Researcher: The starting design is a nanobody against a phosphoribosyltransferase domain-containing protein from Betaproteobacteria.

Target: MNFPQLLKLTDTLALKIKASGFQADAIVALTRGGWIPARLLSDGLGIRELLSIGLRYSDARRTDLVAYSLPDPMPTARKLLLVEDCLESGRSLQEAKRLLEAAGNEVRTASLYITRQTMTAPDYHVIAVATPPTFPWERPAPKP

Starting design: EVQLVESGGGLVQAGGSLRLSCVASGISIRGYVMAWYRQPPGNERDWVATILQSRTLYADSVKGRFTVSRDNAKNTLYLQMNSLEPEDTATYYCWDYRNDIWGQGTLVTVSS

The two are predicted to dock like this:
């Protein structure tokens, strides 16, 4: 996909969020995939505060997600929009949501894409696809 | 089995102080995300305070008056409540993030 297509998808997502009436105080990007969609939604929703949260599996069996990056200060008692680019299982997004909620926040989730592997749908999405797309920021490592 | 037991509630006059305790069994509370919530009579459960890694986080309504802490040797989470107001009247619950387990609650009544 190209950048104009990405802008159109992000505008569609912003309109869905507006139509729901949810007025977030801040946007939280799930790293890394959420960074660019969150930045675009910031303009589309008029929400200036952007934060990020990063999770990784702590073991090879992929059974325990841990935070390697949290906002400082941690938001509390806020309305937050948690953003990803494409959900496979959706486990990372749901764990990020639970952690933000543990700090007293109200959290809604958004993603541009969901897949057939998505176990828990986000509050907002644009397109369901069979396989994750290649985004314009995803480039292969330079070959020697 | 994982259990959380709150204690320390009671009747107190406005301006007074109480310390709530939450004793955990079946888990170590070291390094865990744990929180205090409260349920005022006839209302939904509200977030009060969270201990998260090395951070302590508070609802605006209790900031500066309440302090959450833990004692790893006693496997106990505390909530020190100072300058109590009648609006602090509620059943207070301890919550463990990892296991999603609640205690049975301890009632705090603040009289005017």
């Amino acid at each position: 996909m190209n950048f104009p297509q990405l802008l159109k998808l992000t505008d569609t997502l912003a309109l869905k969020i507006k139509a729901s009436g949810f007025q977030a105080d801040a946007i939280v990007a799930l790293t890394r995939g959420g960074w660019i969609p969150a930045r675009l939604l910031s303009d589309g929703l008029g929400i200036r505060e952007l934060l990020s949260i990063g999770l990784r599996y702590s073991d090879a069996r992929r059974t325990d997600l841990v935070a390697y990056s949290l906002p400082d200060p941690m938001p509390t008692a806020r309305k937050l929009l948690l953003v990803e680019d494409c959900l496979e299982s959706g486990r990372s997004l749901q764990e990020a949501k639970r952690l933000l909620e543990a700090a007293g926040n109200e959290v809604r989730t958004a993603s541009l894409y969901i897949t057939r592997q998505t176990m828990t749908a986000p509050d907002y999405h644009v397109i369901a696809v069979a396989t994750p797309p290649t985004f314009p920021w995803e480039r292969p490592a330079p070959k020697p | 089995e994982v259990q959380l037991v709150e204690s320390g509630g009671g009747l107190v006059q406005a301006g007074g102080s109480l310390r709530l305790s939450c004793v955990a069994s079946g888990i170590s509370i070291r390094g865990y995300v744990m929180a205090w919530y409260r349920q005022p009579p006839g209302n939904e459960r509200d977030w009060v305070a969270t201990i998260l890694q090395s951070r302590t986080l508070y609802a605006d309504s209790v900031k500066g008056r309440f302090t959450v802490s833990r004692d790893n040797a006693k496997n106990t989470l505390y909530l020190q409540m100072n300058s109590l107001e009648p609006e602090d009247t509620a059943t207070y619950y301890c919550w463990d993030y990892r296991n999603d387990i609640w205690g049975q609650g301890t009632l705090v009544t603040v009289s005017s």

Numbering runs sequentially along each chain rather than by an antibody scheme. How does the binder sit?

Modeller: Every structure and outcome here is computed, and none is measured. The binder's CDR3 meets a target helix, with Y97 against E95, R98, L99 and A102, and W95 against A102. In CDR2, T50 and L52 touch that helix, R55 reaches the target loop at L70 and P71, and L57 rests on M74, T76 and A103. Framework W47 covers the target's T76, A103 and G104.

Researcher: The first step changes the binder's L to F at position 52, R to L at 55 and Y to F at 97. On the target, L52 touches L99, R55 hydrogen-bonds to the P71 backbone, and Y97 bonds to E95. Would these replacements tighten or loosen the predicted grip?

Modeller: Loosen it greatly, with no reliable pose predicted. Losing the tyrosine hydroxyl and arginine's hydrogen-bond donors may matter, though neither loss is isolated.

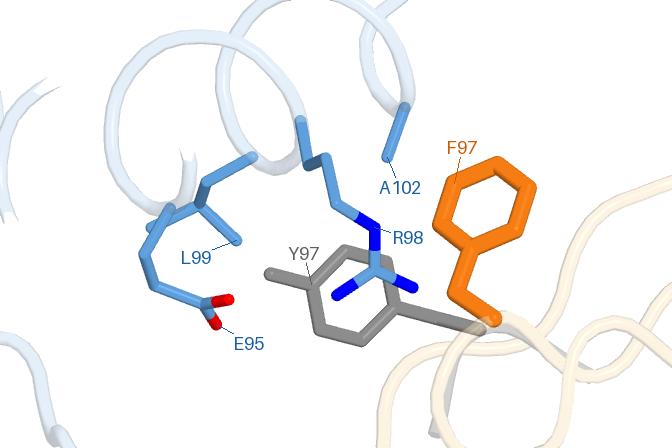
Y to F at position 97, laid onto the earlier pose near target E95, R98, L99 and A102, with the old side chain gray, the new orange and the target blue. Dashes in these pictures mark polar contacts in a single prediction; the text follows the consensus of the predictions, so the two can differ.

Researcher: Take V to T at position 33 and R to Q at 55. V33 grazes the target's L99 and A102, while R55 meets L70 and P71. Does the pair weaken binding?

Modeller: Yes, severely, in the prediction. The binder has no dependable placement, and the contacts don't reveal which replacement is responsible.

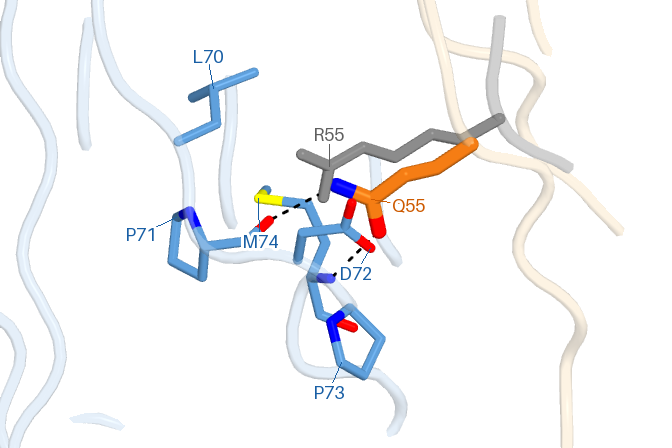
R to Q at position 55, with target L70 through M74.

Researcher: Consider S to N at position 28, L to I at 52 and R to Q at 55. S28 has no stable contact, L52 touches target L99, and R55 holds the P71 backbone. Does this compromise binding relative to the baseline?

Modeller: No, it's a predicted improvement and becomes the baseline. I52 lies against the target's L70 and M74. Q55 hydrogen-bonds to the P71 and M74 backbones and packs along D72 to M74. Binder Q53 also gains L70, while N28 stays uninvolved. Glutamine's amide both donates and accepts hydrogen bonds, which may suit exposed backbone. Since Q55 fared badly in the previous step, the credit belongs to the combination.

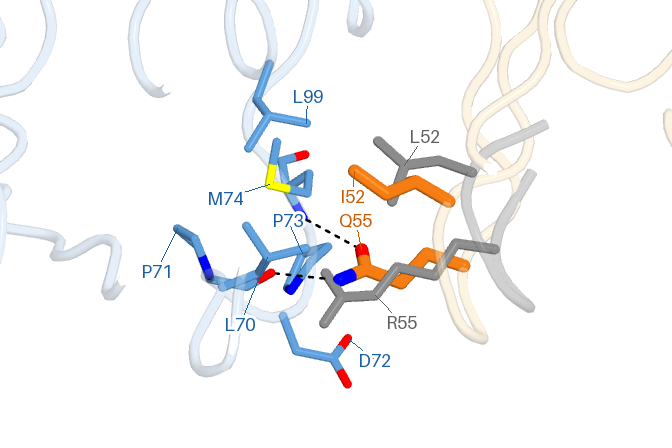
R to Q at position 55 and L to I at 52, with target L70 through M74 and L99.

Researcher: What about Y to R at position 97 and D to P at 100? Y97 bonds to and packs along the target helix, and D100 brushes target R98. Do they reduce binding?

Modeller: Yes, a large reduction is expected, and no convincing pose emerges. Arginine lacks the aromatic ring and brings positive charge near the target's R98, while proline could distort CDR3.

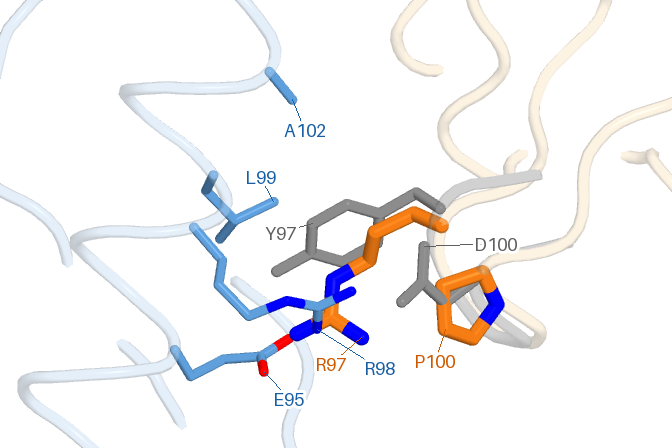
Y to R at position 97 and D to P at 100, laid onto the earlier pose near target E95, R98, L99 and A102.

Researcher: Next are V to T at position 33, Y to H at 58 and D to R at 100. The old residues only skim the target's L99, T76 and R98, respectively. Is the grip tighter or looser?

Modeller: Much looser, the model suggests, and it cannot place the binder with confidence. R100 might repel the target's R98, but such light contacts explain little.

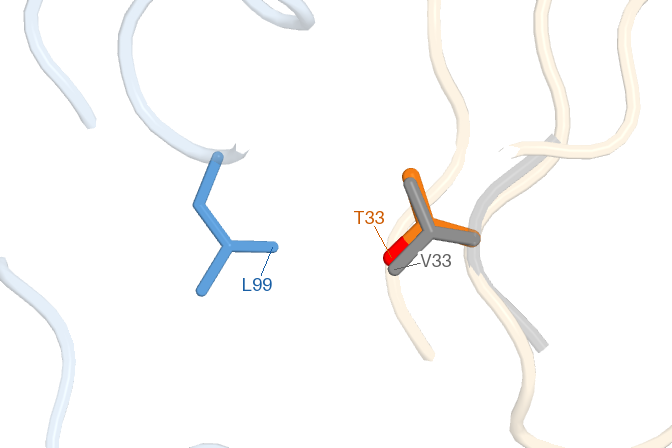
V to T at position 33, laid onto the earlier pose near target L99.

Researcher: Take T to D at position 50, L to I at 57 and Y to K at 58. T50 hydrogen-bonds to the target's A102 backbone, L57 covers M74, T76 and A103, and Y58 grazes T76. Does binding weaken?

Modeller: Yes, the predicted loss is large, and the pose is unresolved. Aspartate normally cannot donate a hydrogen bond as threonine does, and burying its charge could be costly. The other replacements may contribute.

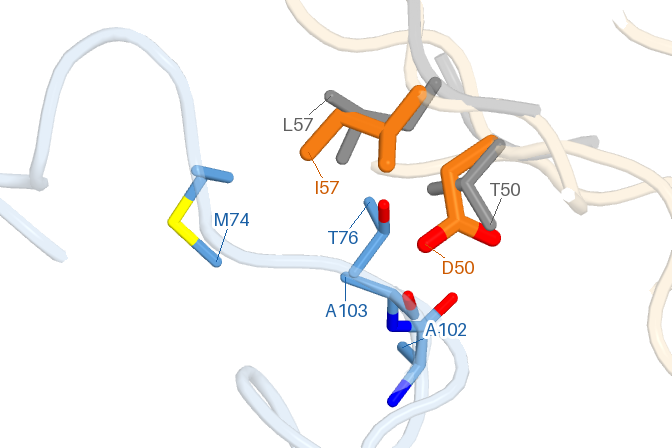
L to I at position 57 and T to D at 50, laid onto the earlier pose near target M74, T76, A102 and A103.

Researcher: Now Y to H at position 32 and N to Y at 99, where neither binder residue has a lasting target contact. Do these compromise binding?

Modeller: No, the model favors them, and both enter the baseline. Neither new residue settles against the target, and binder Y97 loses its packing on A102, so the contacts don't explain the gain.

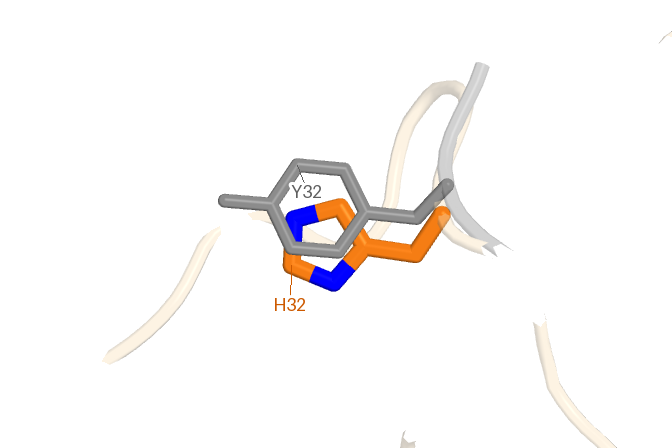
Y to H at position 32, with no target residue close enough to draw.

Researcher: Consider I to L at position 52, Q to G at 53 and Q to M at 55. I52 touches target L70 and M74, Q53 bonds to the A67 backbone, and Q55 bonds to the loop backbone. Is binding reduced?

Modeller: Yes, sharply, by the prediction, and no trustworthy pose remains. Neither glycine nor methionine can reproduce glutamine's side-chain hydrogen bonds, so CDR2 may lose its hold on the target loop.

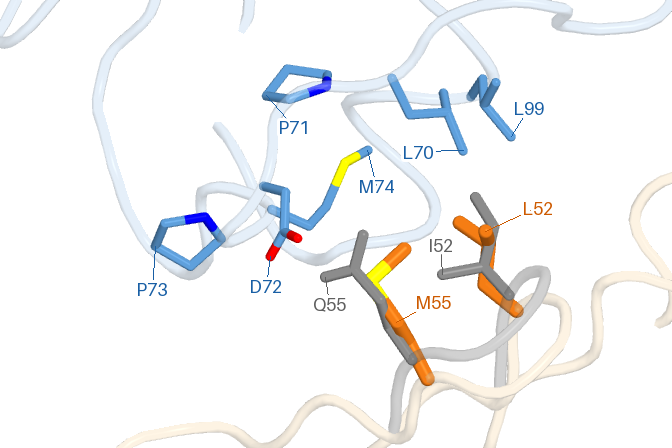
Q to M at position 55 and I to L at 52, with target L70 through M74 and L99.

Researcher: What of Q to R at position 53 and T to L at 56? Besides its bond to target A67, Q53 packs on L70. T56 has no regular partner. Would they tighten or loosen the grip?

Modeller: Tighten it, as modelled, making this the baseline. R53 still lies against L70, plausibly through its hydrocarbon stem, but the A67 bond is gone, and L56 makes no steady contact. That bond appears dispensable, and the source of the gain is unclear.

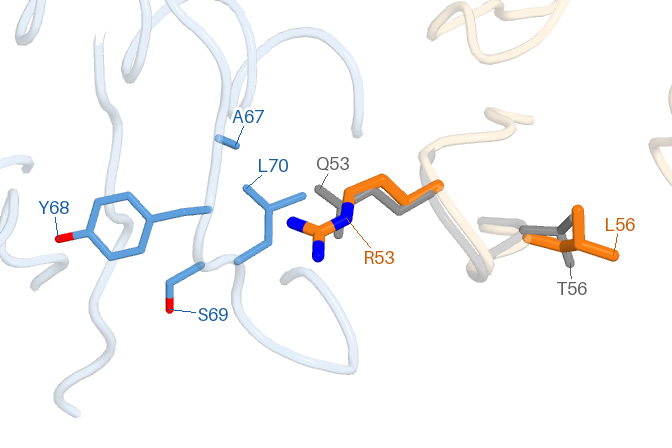
Q to R at position 53 and T to L at 56, with target A67 through L70.

Researcher: Next come L to F at position 57 and Y to K at 97. L57 rests on target M74 and T76, and Y97 bonds to E95 and R98 while covering L99. Do they weaken binding?

Modeller: Yes, heavily, the model indicates, with no credible pose. Lysine could pair with E95 but offers no flat ring for the helix, and phenylalanine may crowd leucine's site.

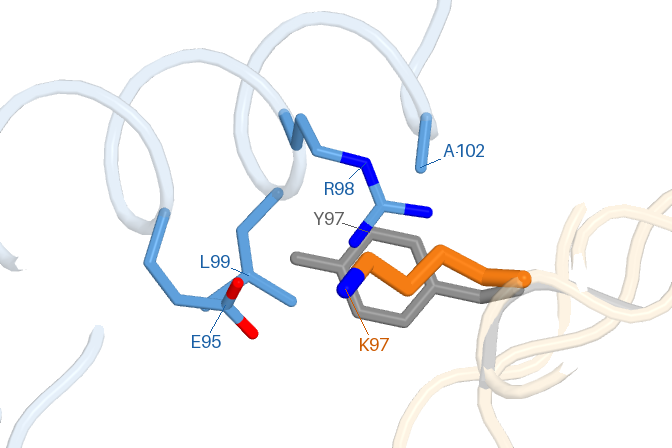
Y to K at position 97, laid onto the earlier pose near target E95, R98, L99 and A102.

Researcher: Take V to T at position 33 and R to K at 98. V33 lightly meets target L99 and A102, and the binder's R98 has no consistent contact. Is binding compromised?

Modeller: No, it is predicted to roughly match the baseline, which stays unchanged. T33 grazes target L99, K98 grazes D64, and binder I52 gains L99. Both replacements are conservative and peripheral, which may explain the tolerance. T33 alone is therefore an unlikely explanation for the earlier losses.

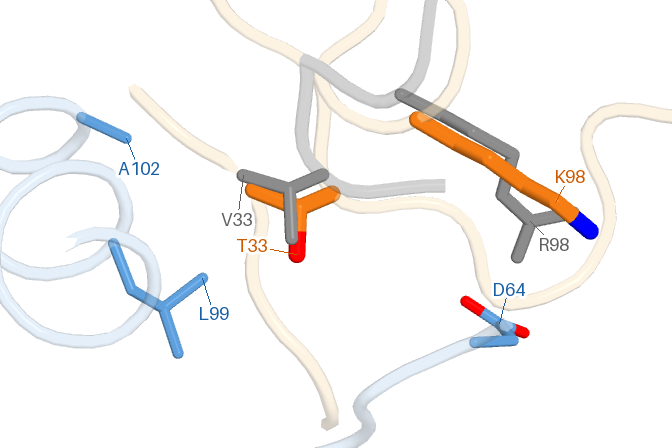
V to T at position 33 and R to K at 98, with target D64, L99 and A102.

Researcher: Now T to V at position 50 and Y to W at 97. T50 bonds to the target's A102 backbone, and Y97 to E95 and R98. Do these reduce binding?

Modeller: Yes, the computed drop is large. V50 packs on target A102 and A103 without the hydrogen bond. W97 reaches target L55, V66 and A67, keeping L99 and the E95 backbone bond but losing the bonds to E95's side chain and R98. Binder I52 leaves L70, while binder R98 gains a salt bridge to D64. The added contacts apparently cannot make up for the lost ones.

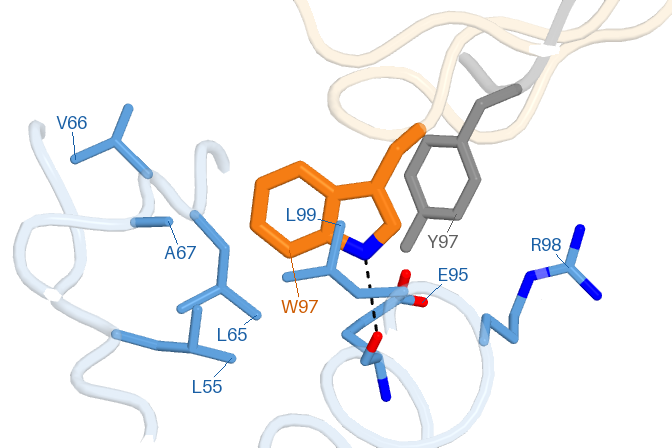
Y to W at position 97, with target L55, L65, V66, A67, E95, R98 and L99.

Researcher: Consider L to M at position 57, Y to F at 58 and W to F at 95. L57 covers target M74 and T76, Y58 brushes T76, and W95 lies on A102. Does the grip tighten or loosen?

Modeller: It is predicted to loosen greatly, leaving the placement uncertain. A smaller ring over A102 and a more flexible chain at 57 might spoil the fit, but their effects can't be separated.

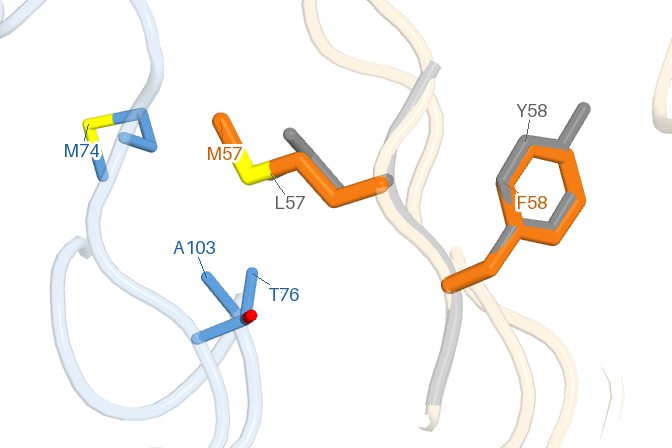
L to M at position 57 and Y to F at 58, laid onto the earlier pose near target M74, T76 and A103.

Researcher: What about I to F at position 52, Y to R at 58 and Y to W at 97? I52 meets target L70 and M74, Y58 skims T76, and Y97 holds the helix. Do they weaken binding?

Modeller: Yes, drastically, in the model, which finds no firm pose. Larger side chains at both 52 and 97 may overfill the interface.

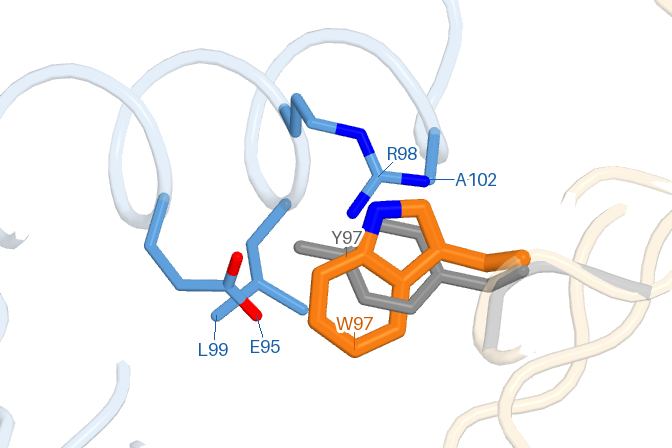
Y to W at position 97, laid onto the earlier pose near target E95, R98, L99 and A102.

Researcher: Take Y to A at position 58 and Y to H at 97. Y58 just reaches target T76, and Y97 spans E95, R98 and L99. Do they compromise binding?

Modeller: Yes, the prediction falls below the baseline. A58 loses contact. H97 keeps a bond to target E95 and packs on R98 and L99, but loses the bonds to R98 and the E95 backbone. Binder R98 gains a salt bridge to D64. Histidine seems only a partial substitute for tyrosine, though A58 may also cost something.

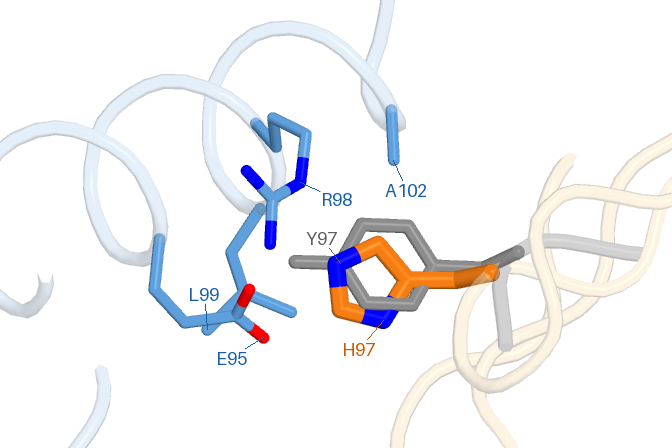
Y to H at position 97, with target E95, R98, L99 and A102.

Researcher: Consider I to L at position 52, Q to K at 55 and D to E at 100. I52 and Q55 hold the target loop, and D100 grazes target R98. Is binding reduced?

Modeller: Yes, it is expected to fall. K55 forms a salt bridge with target D72, and E100 with R98, but the bonds to the loop backbone vanish and L52 only brushes L70, M74 and L99. Exposed charge pairs probably repay less than that close fit provides.

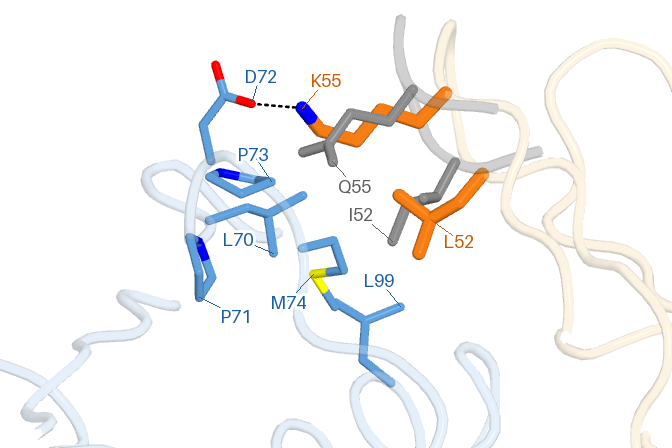
Q to K at position 55 and I to L at 52, with target L70 through M74 and L99.

Researcher: Take Q to V at position 55 and Y to W at 97. Q55 bonds to the target's P71 and M74 backbones, and Y97 to E95 and R98. Would these tighten or loosen the grip?

Modeller: Loosen it substantially, according to the model, with no settled pose. Valine lacks the amide and tryptophan the hydroxyl, so both anchors are probably disturbed.

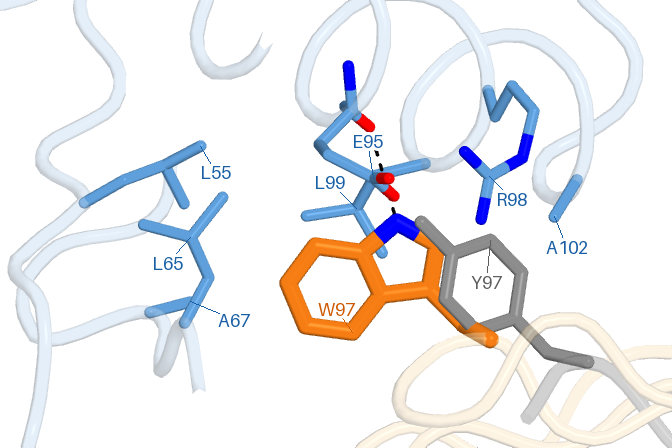
Y to W at position 97, with target L55, L65, A67, E95, R98, L99 and A102.

Researcher: Which design is best overall?

Modeller: The baseline from the ninth step, carrying N28, H32, I52, R53, Q55, L56 and Y99. It is predicted to bind far better than the start, with moderate confidence in its interface.

Final design: EVQLVESGGGLVQAGGSLRLSCVASGINIRGHVMAWYRQPPGNERDWVATIIRSQLLYADSVKGRFTVSRDNAKNTLYLQMNSLEPEDTATYYCWDYRYDIWGQGTLVTVSS

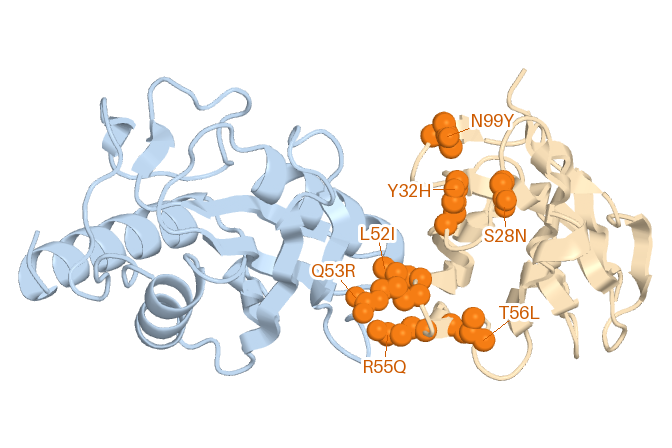
The final complex, with the target pale blue, the binder pale orange and side chains that differ from the start as orange spheres.

Researcher: What does this target want from a binder?

Modeller: The predictions favor holding both its helix and its loop. At the helix, they favor binder Y97, with a ring for packing and a hydroxyl for hydrogen bonding, along E95, R98 and L99. Small, polar T50 bonds to the A102 backbone, W95 covers A102, and W47 covers T76, A103 and G104.

At the loop, they favor a neutral amide, Q55, for the P71 and M74 backbones. Around it, the binder's aliphatic I52 meets L70 and M74, L57 meets M74 and T76, and long-chained R53 lies against L70.

They disfavor replacing Y97, removing the hydroxyl at 50, putting aromatic bulk at 52 or 57, and trading backbone hydrogen bonds for salt bridges. Every step combines replacements, so these preferences for individual positions remain inferences.